Designing a minibinder for an HTH_XRE domain-containing protein

The binder covers a patch of helix and adjoining loops on an HTH_XRE domain-containing protein from Propionibacteriaceae. This surface mixes small polar side chains with aromatic and positively charged ones, and the 88-residue minibinder meets it with strands and loops. Every structure and effect on binding here is computed, not measured.

Target sequence: MRLISPEALRQYMSFRHYSVRGLAARVGCSHSTIGFLIKGTRKNTKPEIACKIAEALDCPVDALFVAKVSHVSREVAA

Starting binder: SPEDNVPLSPKQRREVARKIAEALGVEAIGEVEKDPKYLYRLPVSKGTVYIDQVVEEEDEILVGSFFYPPGAPEDYDPTFVPVVIPKN

Co-folded model of the target and the binder:
Amino acid sequence: MRLISPEALRQYMSFRHYSVRGLAARVGCSHSTIGFLIKGTRKNTKPEIACKIAEALDCPVDALFVAKVSHVSREVAA
Amino acid sequence: SPEDNVPLSPKQRREVARKIAEALGVEAIGEVEKDPKYLYRLPVSKGTVYIDQVVEEEDEILVGSFFYPPGAPEDYDPTFVPVVIPKN
């Protein structure tokens, strides 16, 4: 999954009062996993990490990450 | 583990130490060595750097670390120090 915006992630962390260290502990990942994302050094992360970040921040995963969800859309067929 | 770390070679450890020291404006006063709590640690002139992630990308290795000055309070939020090194 790909992070949409490091700034948005930082803003959600600020709203939920998470430091990098605190979010990493809540998610169960290394400090640098969060550090790379908020710096924009890495945009991609494993789906389970992305989901746990969104859960910790009490937001939908698609508020922070591009969820490449395959689904059969009802086409507006002519 | 959701974090896939790769080991640093002796050459890579020297490169990482140089880049971390340069990024912080400090001197490395030891070598990058394994740490029982994190992956590696590097003693520097103004404190200690801990390396907690080493990630292999396509053409490079990303090294994530954080810096604690001596006497940092318990709630100190350490400085994140990312560096990039080549794979070889």
């Amino acid at each position: 999954m790909r992070l949409i915006s490091p700034e948005a992630l930082r803003q959600y962390m600020s709203f939920r009062h998470y430091s990098v260290r605190g979010l990493a502990a809540r998610v169960g990942c290394s400090h640098s996993t969060i550090g790379f994302l908020i710096k924009g050094t890495r945009k991609n992360t494993k789906p389970e990490i992305a989901c746990k970040i969104a859960e910790a921040l009490d937001c939908p995963v698609d508020a922070l990450f591009v969820a490449k969800v395959s689904h059969v859309s009802r086409e507006v067929a002519a | 583990s959701p974090e896939d770390n790769v080991p640093l070679s002796p050459k890579q450890r020297r490169e990482v130490a140089r880049k971390i020291a340069e990024a912080l404006g400090v001197e490395a006063i030891g070598e990058v060595e394994k740490d029982p709590k994190y992956l590696y640690r590097l003693p520097v002139s103004k404190g200690t750097v801990y390396i907690d992630q080493v990630v292999e990308e396509e053409d490079e290795i990303l090294v994530g670390s954080f810096f604690y000055p001596p006497g940092a309070p318990e709630d100190y939020d350490p400085t994140f120090v990312p560096v990039v090194i080549p794979k070889n």

Each trial edits the reference, the best design so far, and is compared with it. Edits are always to the binder, and target residues are identified as such.

Problem: Binder D52, on the first strand, hydrogen-bonds to the backbone of target H31 and S32 and to the S32 side chain. Binder V63 grazes target F36. Is a gain, a loss or no change predicted from D52→H + V63→W?

Solution: A large loss, and the variant has no reliable pose. Histidine may be a poor substitute for the compact carboxylate, but the bulky tryptophan could also contribute.

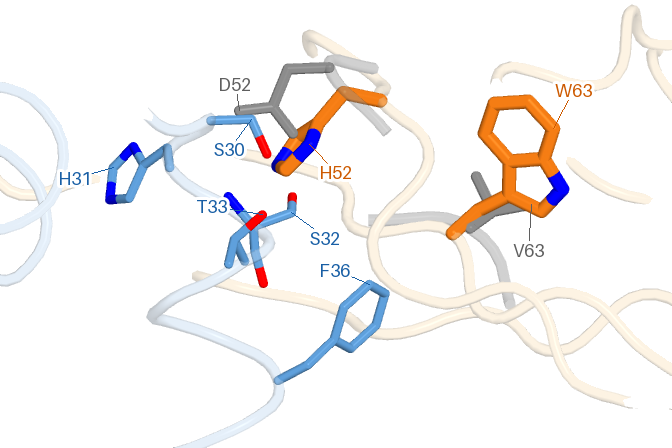
D52→H + V63→W laid onto the reference pose near target H31, S32 and F36, with old side chains gray, new ones orange and target residues blue. These views use one predicted model apiece and draw its polar contacts as dashes; the text follows the consensus of the predictions, so the two can differ.

Problem: The backbone of binder P2 hydrogen-bonds to target K46, while binder E3 bonds to target T33 and the backbone of target S30. Is P2→E + E3→S a predicted upgrade or downgrade?

Solution: Neither; a sideways move, so the reference stays. Binder S3 has no lasting contact, but binder E2 bonds to target T33 and K46, and binder Q53 gains a bond to target S30. The replacements probably offset the losses.

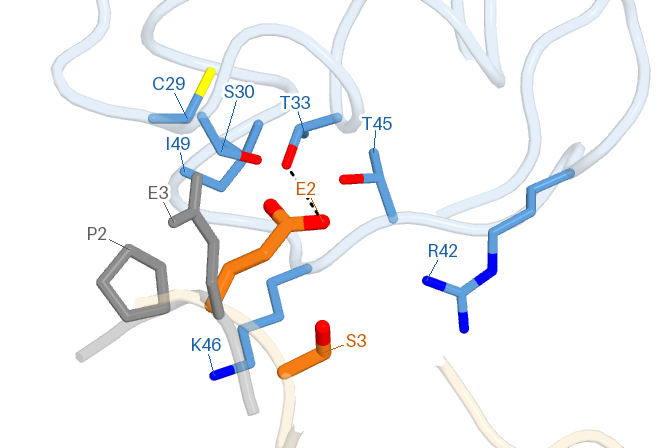
P2→E + E3→S near target S30, T33 and K46.

Problem: Binder E3 bonds to target S30 and T33, and binder D4 only brushes target K46. Would you expect E3→T + D4→Y to loosen the binder's hold?

Solution: No, the predicted hold tightens, and this becomes the reference. Binder T3 makes no lasting contact, but binder Y4 hydrogen-bonds to and lies against target R42, and binder Q53 bonds to target S30. An aromatic ring suits arginine's flat, charged end, which may help, though the edits are not separated.

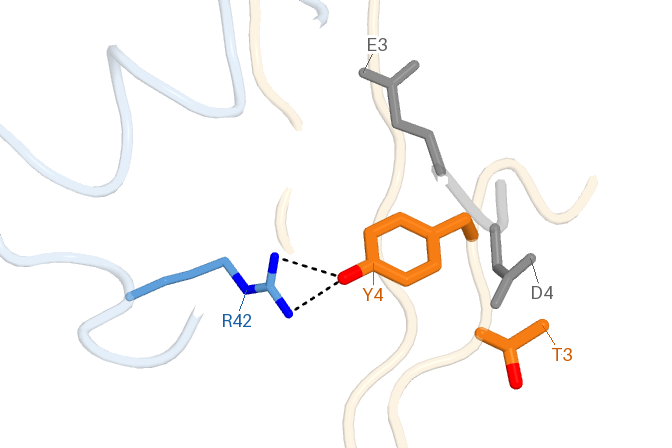
E3→T + D4→Y near target R42, with the old binder laid onto the new pose.

Problem: Binder D52 bonds to target H31 and S32, and binder P82, on the third strand, rests on target F36. In what direction, if any, would D52→T + P82→E move predicted binding?

Solution: Far downward, with no dependable pose. Threonine lacks aspartate's charge and reach, while glutamate puts a charge beside an aromatic ring. Either could be responsible.

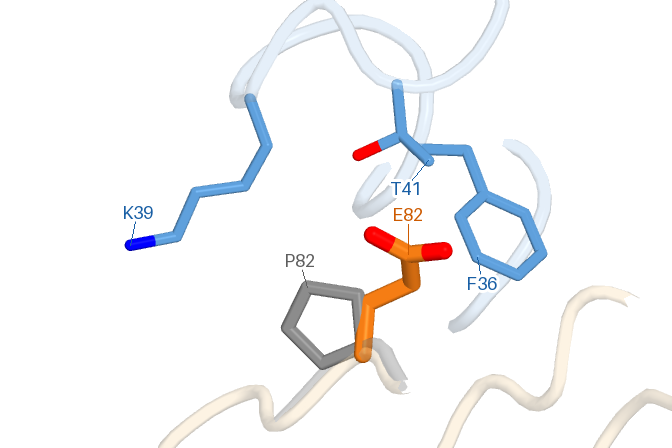
P82→E laid onto the reference pose near target F36, K39 and T41.

Problem: Gain, loss or no change in predicted binding from D52→N + V63→L, where the aspartate bonds to target H31 and S32 and the valine skims target F36?

Solution: A large loss, again without a trustworthy pose. Target H31 and S32 begin a helix, where exposed backbone NH groups typically welcome a negative charge. Asparagine keeps aspartate's shape but drops that charge, a plausible cause, although the leucine may share the blame.

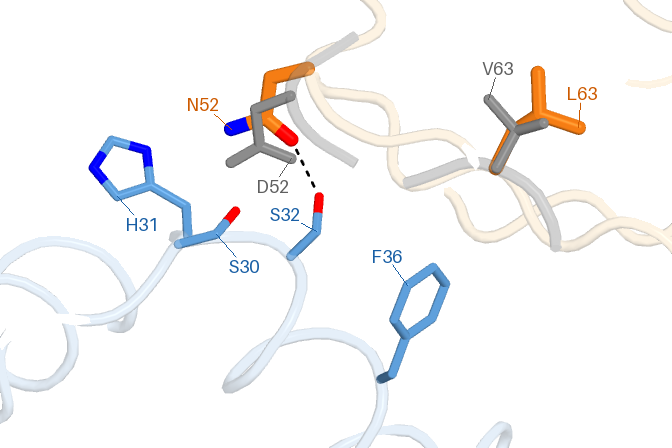
D52→N + V63→L near target H31, S32 and F36.

Problem: Binder Q53 hydrogen-bonds to target S30 and T33 and sits against target S32. Is Q53→R an upgrade or a downgrade for predicted binding?

Solution: A downgrade, and the complex cannot be placed with confidence. Arginine is probably too long for these close polar partners, and its positive charge may be unwelcome at the start of a helix.

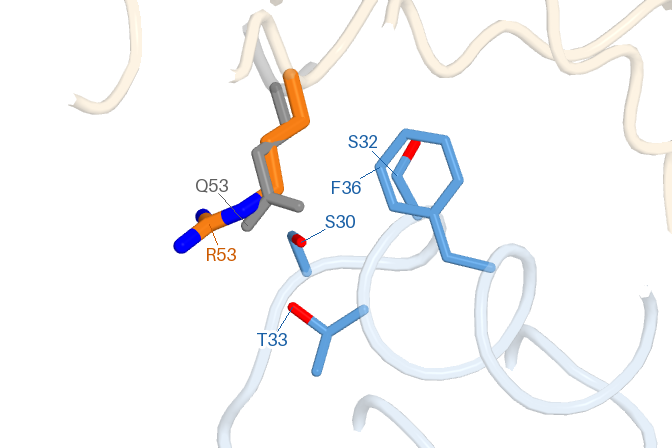
Q53→R near target S30, S32 and T33.

Problem: Binder Q53 engages target S30, S32 and T33, while binder E74 makes a backbone hydrogen bond with target R21. Would you expect Q53→E + E74→D to loosen the hold?

Solution: Yes, it loosens in the prediction. Both new residues keep the old contacts, and binder E53 also touches target F36. Binder Y4 reaches target K46 and binder Y76 reaches target R21, but binder F66 leaves target H31. These shifts do not clearly explain the decline.

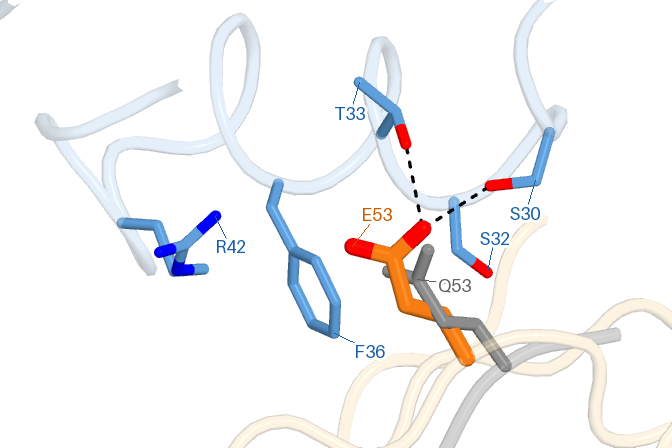
Q53→E near target S30, S32, T33 and F36.

Problem: Binder L62, on the second strand, lies against target F36, T41 and R42. Which way, if any, would L62→Y move predicted binding?

Solution: Upward, and the edit is carried forward. Tyrosine touches the same residues, and its broad ring probably covers the phenylalanine and arginine better. The gain comes even though binder Y4 loses its hydrogen bond to target R42.

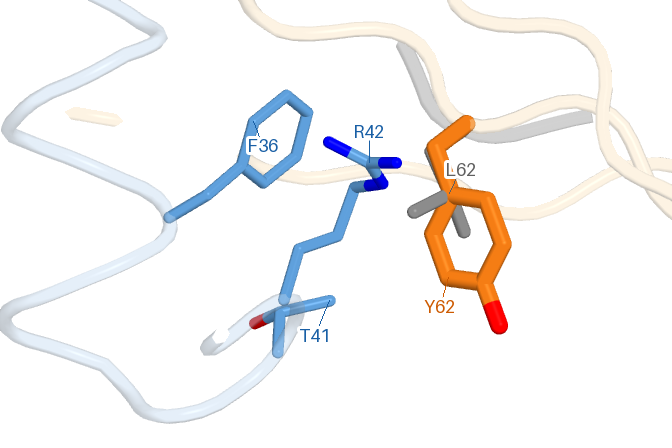
L62→Y near target F36, T41 and R42.

Problem: Binder T3 has no regular partner, while binder F80 covers target S32, G35, F36 and K39. Is a gain, a loss or no change expected from T3→E + F80→L?

Solution: A large loss. Binder E3 just grazes target K46, and binder L80 contacts target V20, G35 and I38 instead of the ring's full patch. Binder Q53 shifts from target S32 toward F36. Target G35 has no side chain, leaving a flat spot that a ring may fill better, though the glutamate's share is unknown.

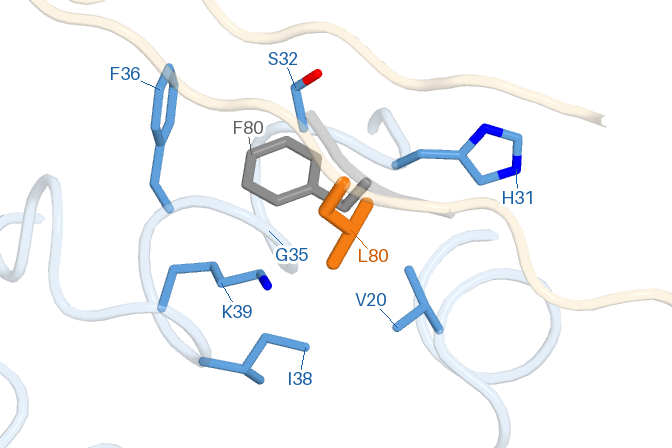
F80→L near target V20, G35, F36 and I38.

Problem: Binder A28 has no settled target contact, and binder F66 leans on target H31. Does A28→V + F66→M make a predicted upgrade or downgrade?

Solution: An upgrade, and both edits are kept. Binder V28 remains uninvolved and binder M66 still meets target H31. Binder D77 now hydrogen-bonds to that histidine and nestles against target V20 and R21. Flexible methionine may let this loop settle closer, but an indirect effect of valine is possible.

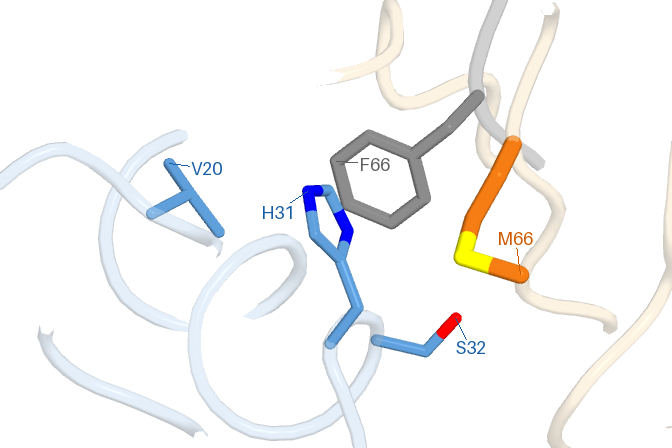
F66→M near target V20, H31 and S32.

Problem: Neither binder S1 nor binder T3 touches the target consistently. Would you expect S1→G + T3→E to loosen the hold?

Solution: Yes, the modelled hold loosens. The new residues find no partners, and binder D77 loses its packing on target V20 and R21 and its bond to target H31. Any effect seems indirect.

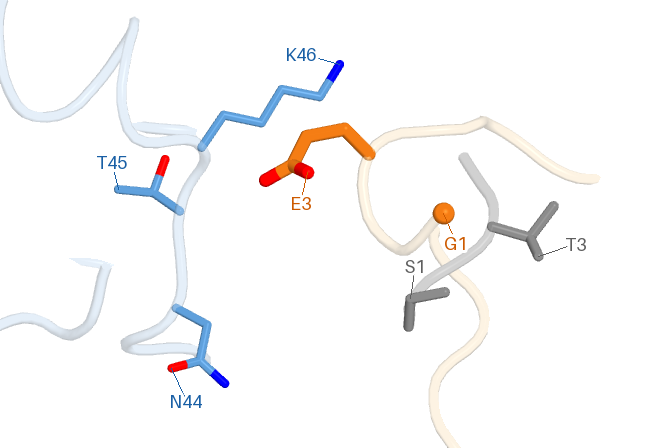
S1→G + T3→E near target N44, T45 and K46, with the old binder laid onto the new pose.

Problem: Binder Y4 now rests on target K46, and binder E57 forms a salt bridge with target R42. In what direction, if any, would Y4→F + E57→A move predicted binding?

Solution: Downward. Neither new residue holds a contact, and binder D77 draws back from target V20 and R21. Losing the charge pair is a likely cost, though tyrosine's hydroxyl disappears at the same time.

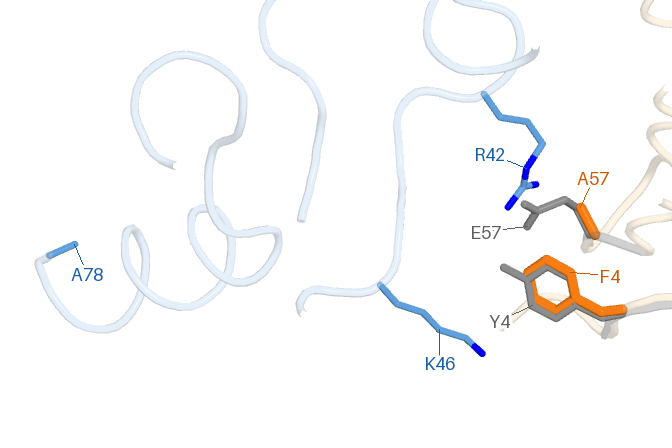
Y4→F + E57→A near target R42 and K46.

Problem: Binder P36 has no stable target contact, and binder Q53 engages target S30, S32 and T33. Gain, loss or no change in the prediction from P36→S + Q53→E?

Solution: Essentially no change, and the reference stands. Binder S36 stays uninvolved, binder E53 keeps the bonds to target S30 and T33, and binder S65 adds a backbone bond to target S32. Glutamate shares glutamine's length and can accept hydrogen bonds, so it may be tolerable. Its earlier poor showing could reflect E74→D or the different reference.

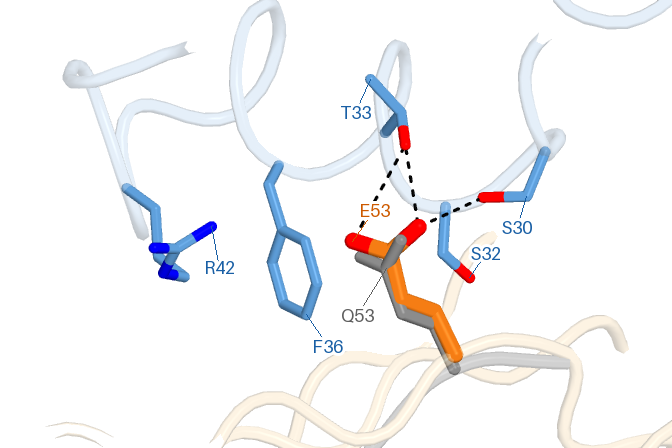
Q53→E near target S30, S32 and T33.

Problem: Binder Q53 bonds to target S30 and T33, and binder E57 pairs with target R42. Is the Q53→I + E57→N variant a predicted upgrade or downgrade?

Solution: A steep downgrade. Binder I53 touches target S32 and F36, but its side chain cannot hydrogen-bond, and binder N57 forms no salt bridge. Binder G64 loses its backbone bond to target S32 as binder S65 gains one. Stripping polar contacts from both sites probably outweighs the new packing.

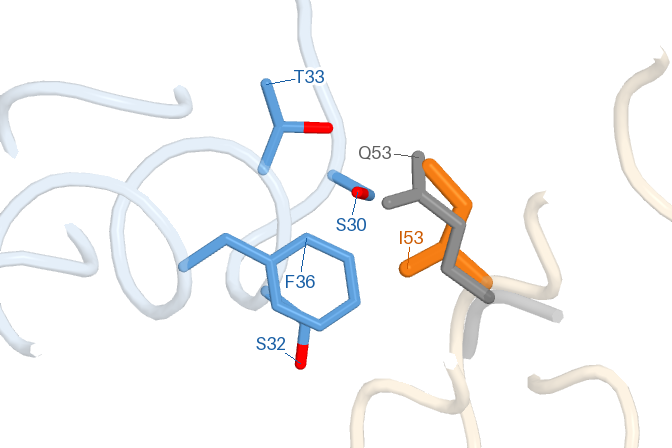
Q53→I near target S30, S32, T33 and F36.

Problem: Binder S1 has no persistent contact with the target. Would you expect S1→G alone to loosen the hold?

Solution: Yes, the computed hold loosens. Glycine finds no partner either, and binder D77 slips off target V20. The contacts offer little explanation, but this edit may account for the earlier decline with S1→G + T3→E.

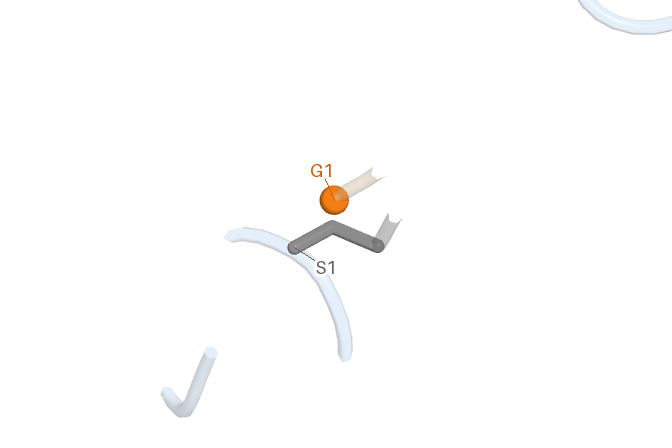
S1→G, with no target residue close enough to be drawn.

Problem: Binder V63 skims target F36, and binder P82 sits against the same ring. Which way, if any, would V63→I + P82→Y move predicted binding?

Solution: Sharply downward, with no credible pose. Tyrosine may crowd a spot that suits compact proline. However, every edit at either position has come with another, so the cause stays open.

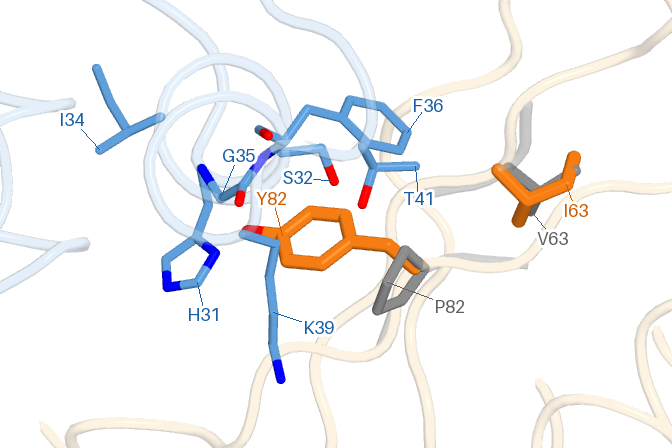
V63→I + P82→Y laid onto the reference pose near target F36, K39 and T41.

Problem: Binder L39, in a loop, has no regular target contact, and binder S65, on the second strand, brushes target S32. Is a gain, a loss or no change predicted from L39→P + S65→A?

Solution: A gain, giving a new reference. Binder P39 makes no lasting contact and binder A65 still only brushes target S32, so the contacts do not explain it. Proline might stiffen its loop, or alanine might sit better in the strand.

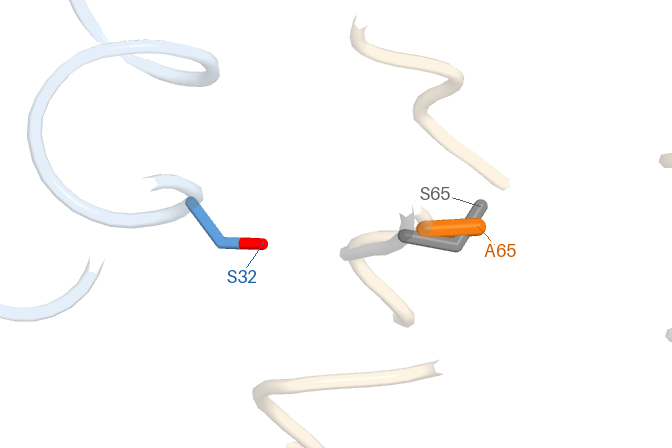
S65→A near target S32.

Problem: Binder Y62 covers target F36, T41 and R42, and binder M66 meets target H31. For predicted binding, is Y62→L + M66→E an upgrade or a downgrade?

Solution: A major downgrade. Binder L62 keeps the same partners and binder E66 adds a hydrogen bond to target H31. Yet binder D52 loses its bond to that histidine's backbone, binder Q53 its bond to target T33, and binder V55 its contact with target R42. Leucine undoes an earlier gain, and glutamate may disturb the nearby aspartate.

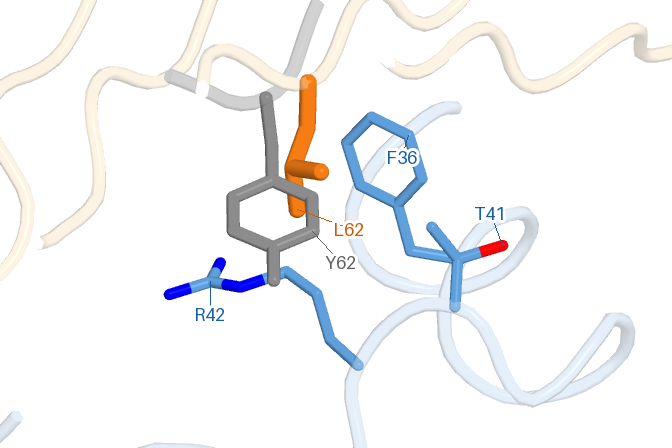
Y62→L near target F36, T41 and R42.

Problem: Binder D52 hydrogen-bonds to target S32 and to the backbone of target H31 and S32. Would you expect D52→H by itself to loosen the hold?

Solution: Yes, the predicted hold loosens greatly, and no reliable pose remains. This edit alone is enough. Together with the threonine and asparagine variants, it suggests that the start of this helix needs a short, negatively charged partner.

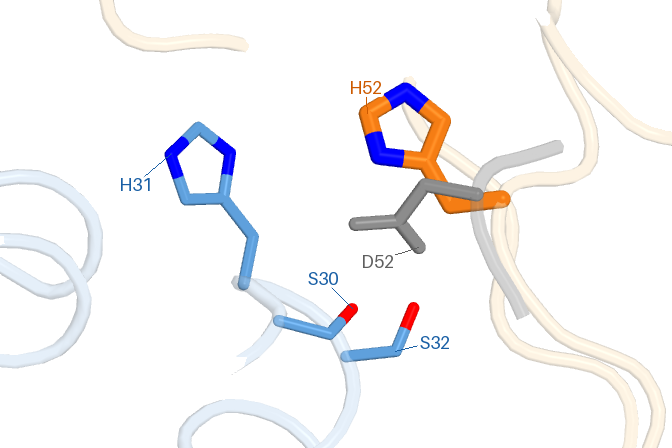
D52→H near target S30, H31 and S32.

The best design carries E3→T + D4→Y + A28→V + L39→P + L62→Y + S65→A + F66→M. It is predicted to bind far better than the start, with a confidently modelled interface.

Final binder: SPTYNVPLSPKQRREVARKIAEALGVEVIGEVEKDPKYPYRLPVSKGTVYIDQVVEEEDEIYVGAMFYPPGAPEDYDPTFVPVVIPKN

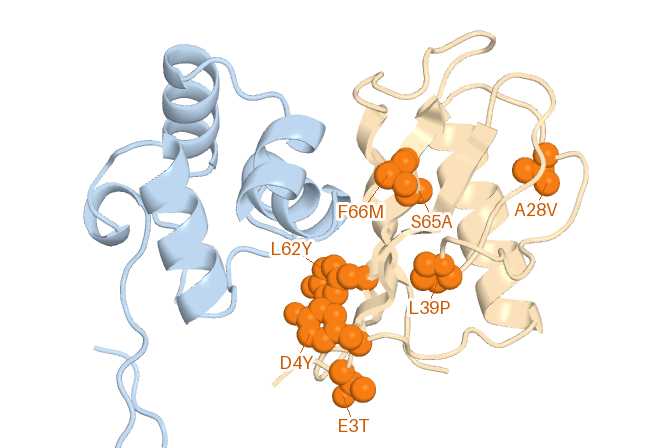
The whole final complex, with the target pale blue, the binder pale orange and side chains that differ from the start as orange spheres.

The predictions favor a binder that caps the target's helix at H31 and S32 with aspartate at position 52. Beside it, binder position 53 suits a hydrogen-bonding side chain of glutamine's length for target S30 and T33, and the backbone of binder G64 meets target S32.

Around that polar center, they favor tyrosine at binder position 62 over target F36, T41 and R42, phenylalanine at 80 across target G35 and its neighbors, and glutamate at 57 opposite target R42. Binder V55 and P82 add compact nonpolar contacts. Binder M66 and P78 flank target H31, while binder D77 bonds to that histidine and to the backbone of target V20 and R21.

The clearest binder edits to avoid are replacing D52, putting arginine at 53 and putting glycine at 1. Variants that remove the ring at 62 or 80, drop the charge at 57, make 53 nonpolar or replace V63 or P82 also fare poorly in the predictions, though each of those comes paired with another edit.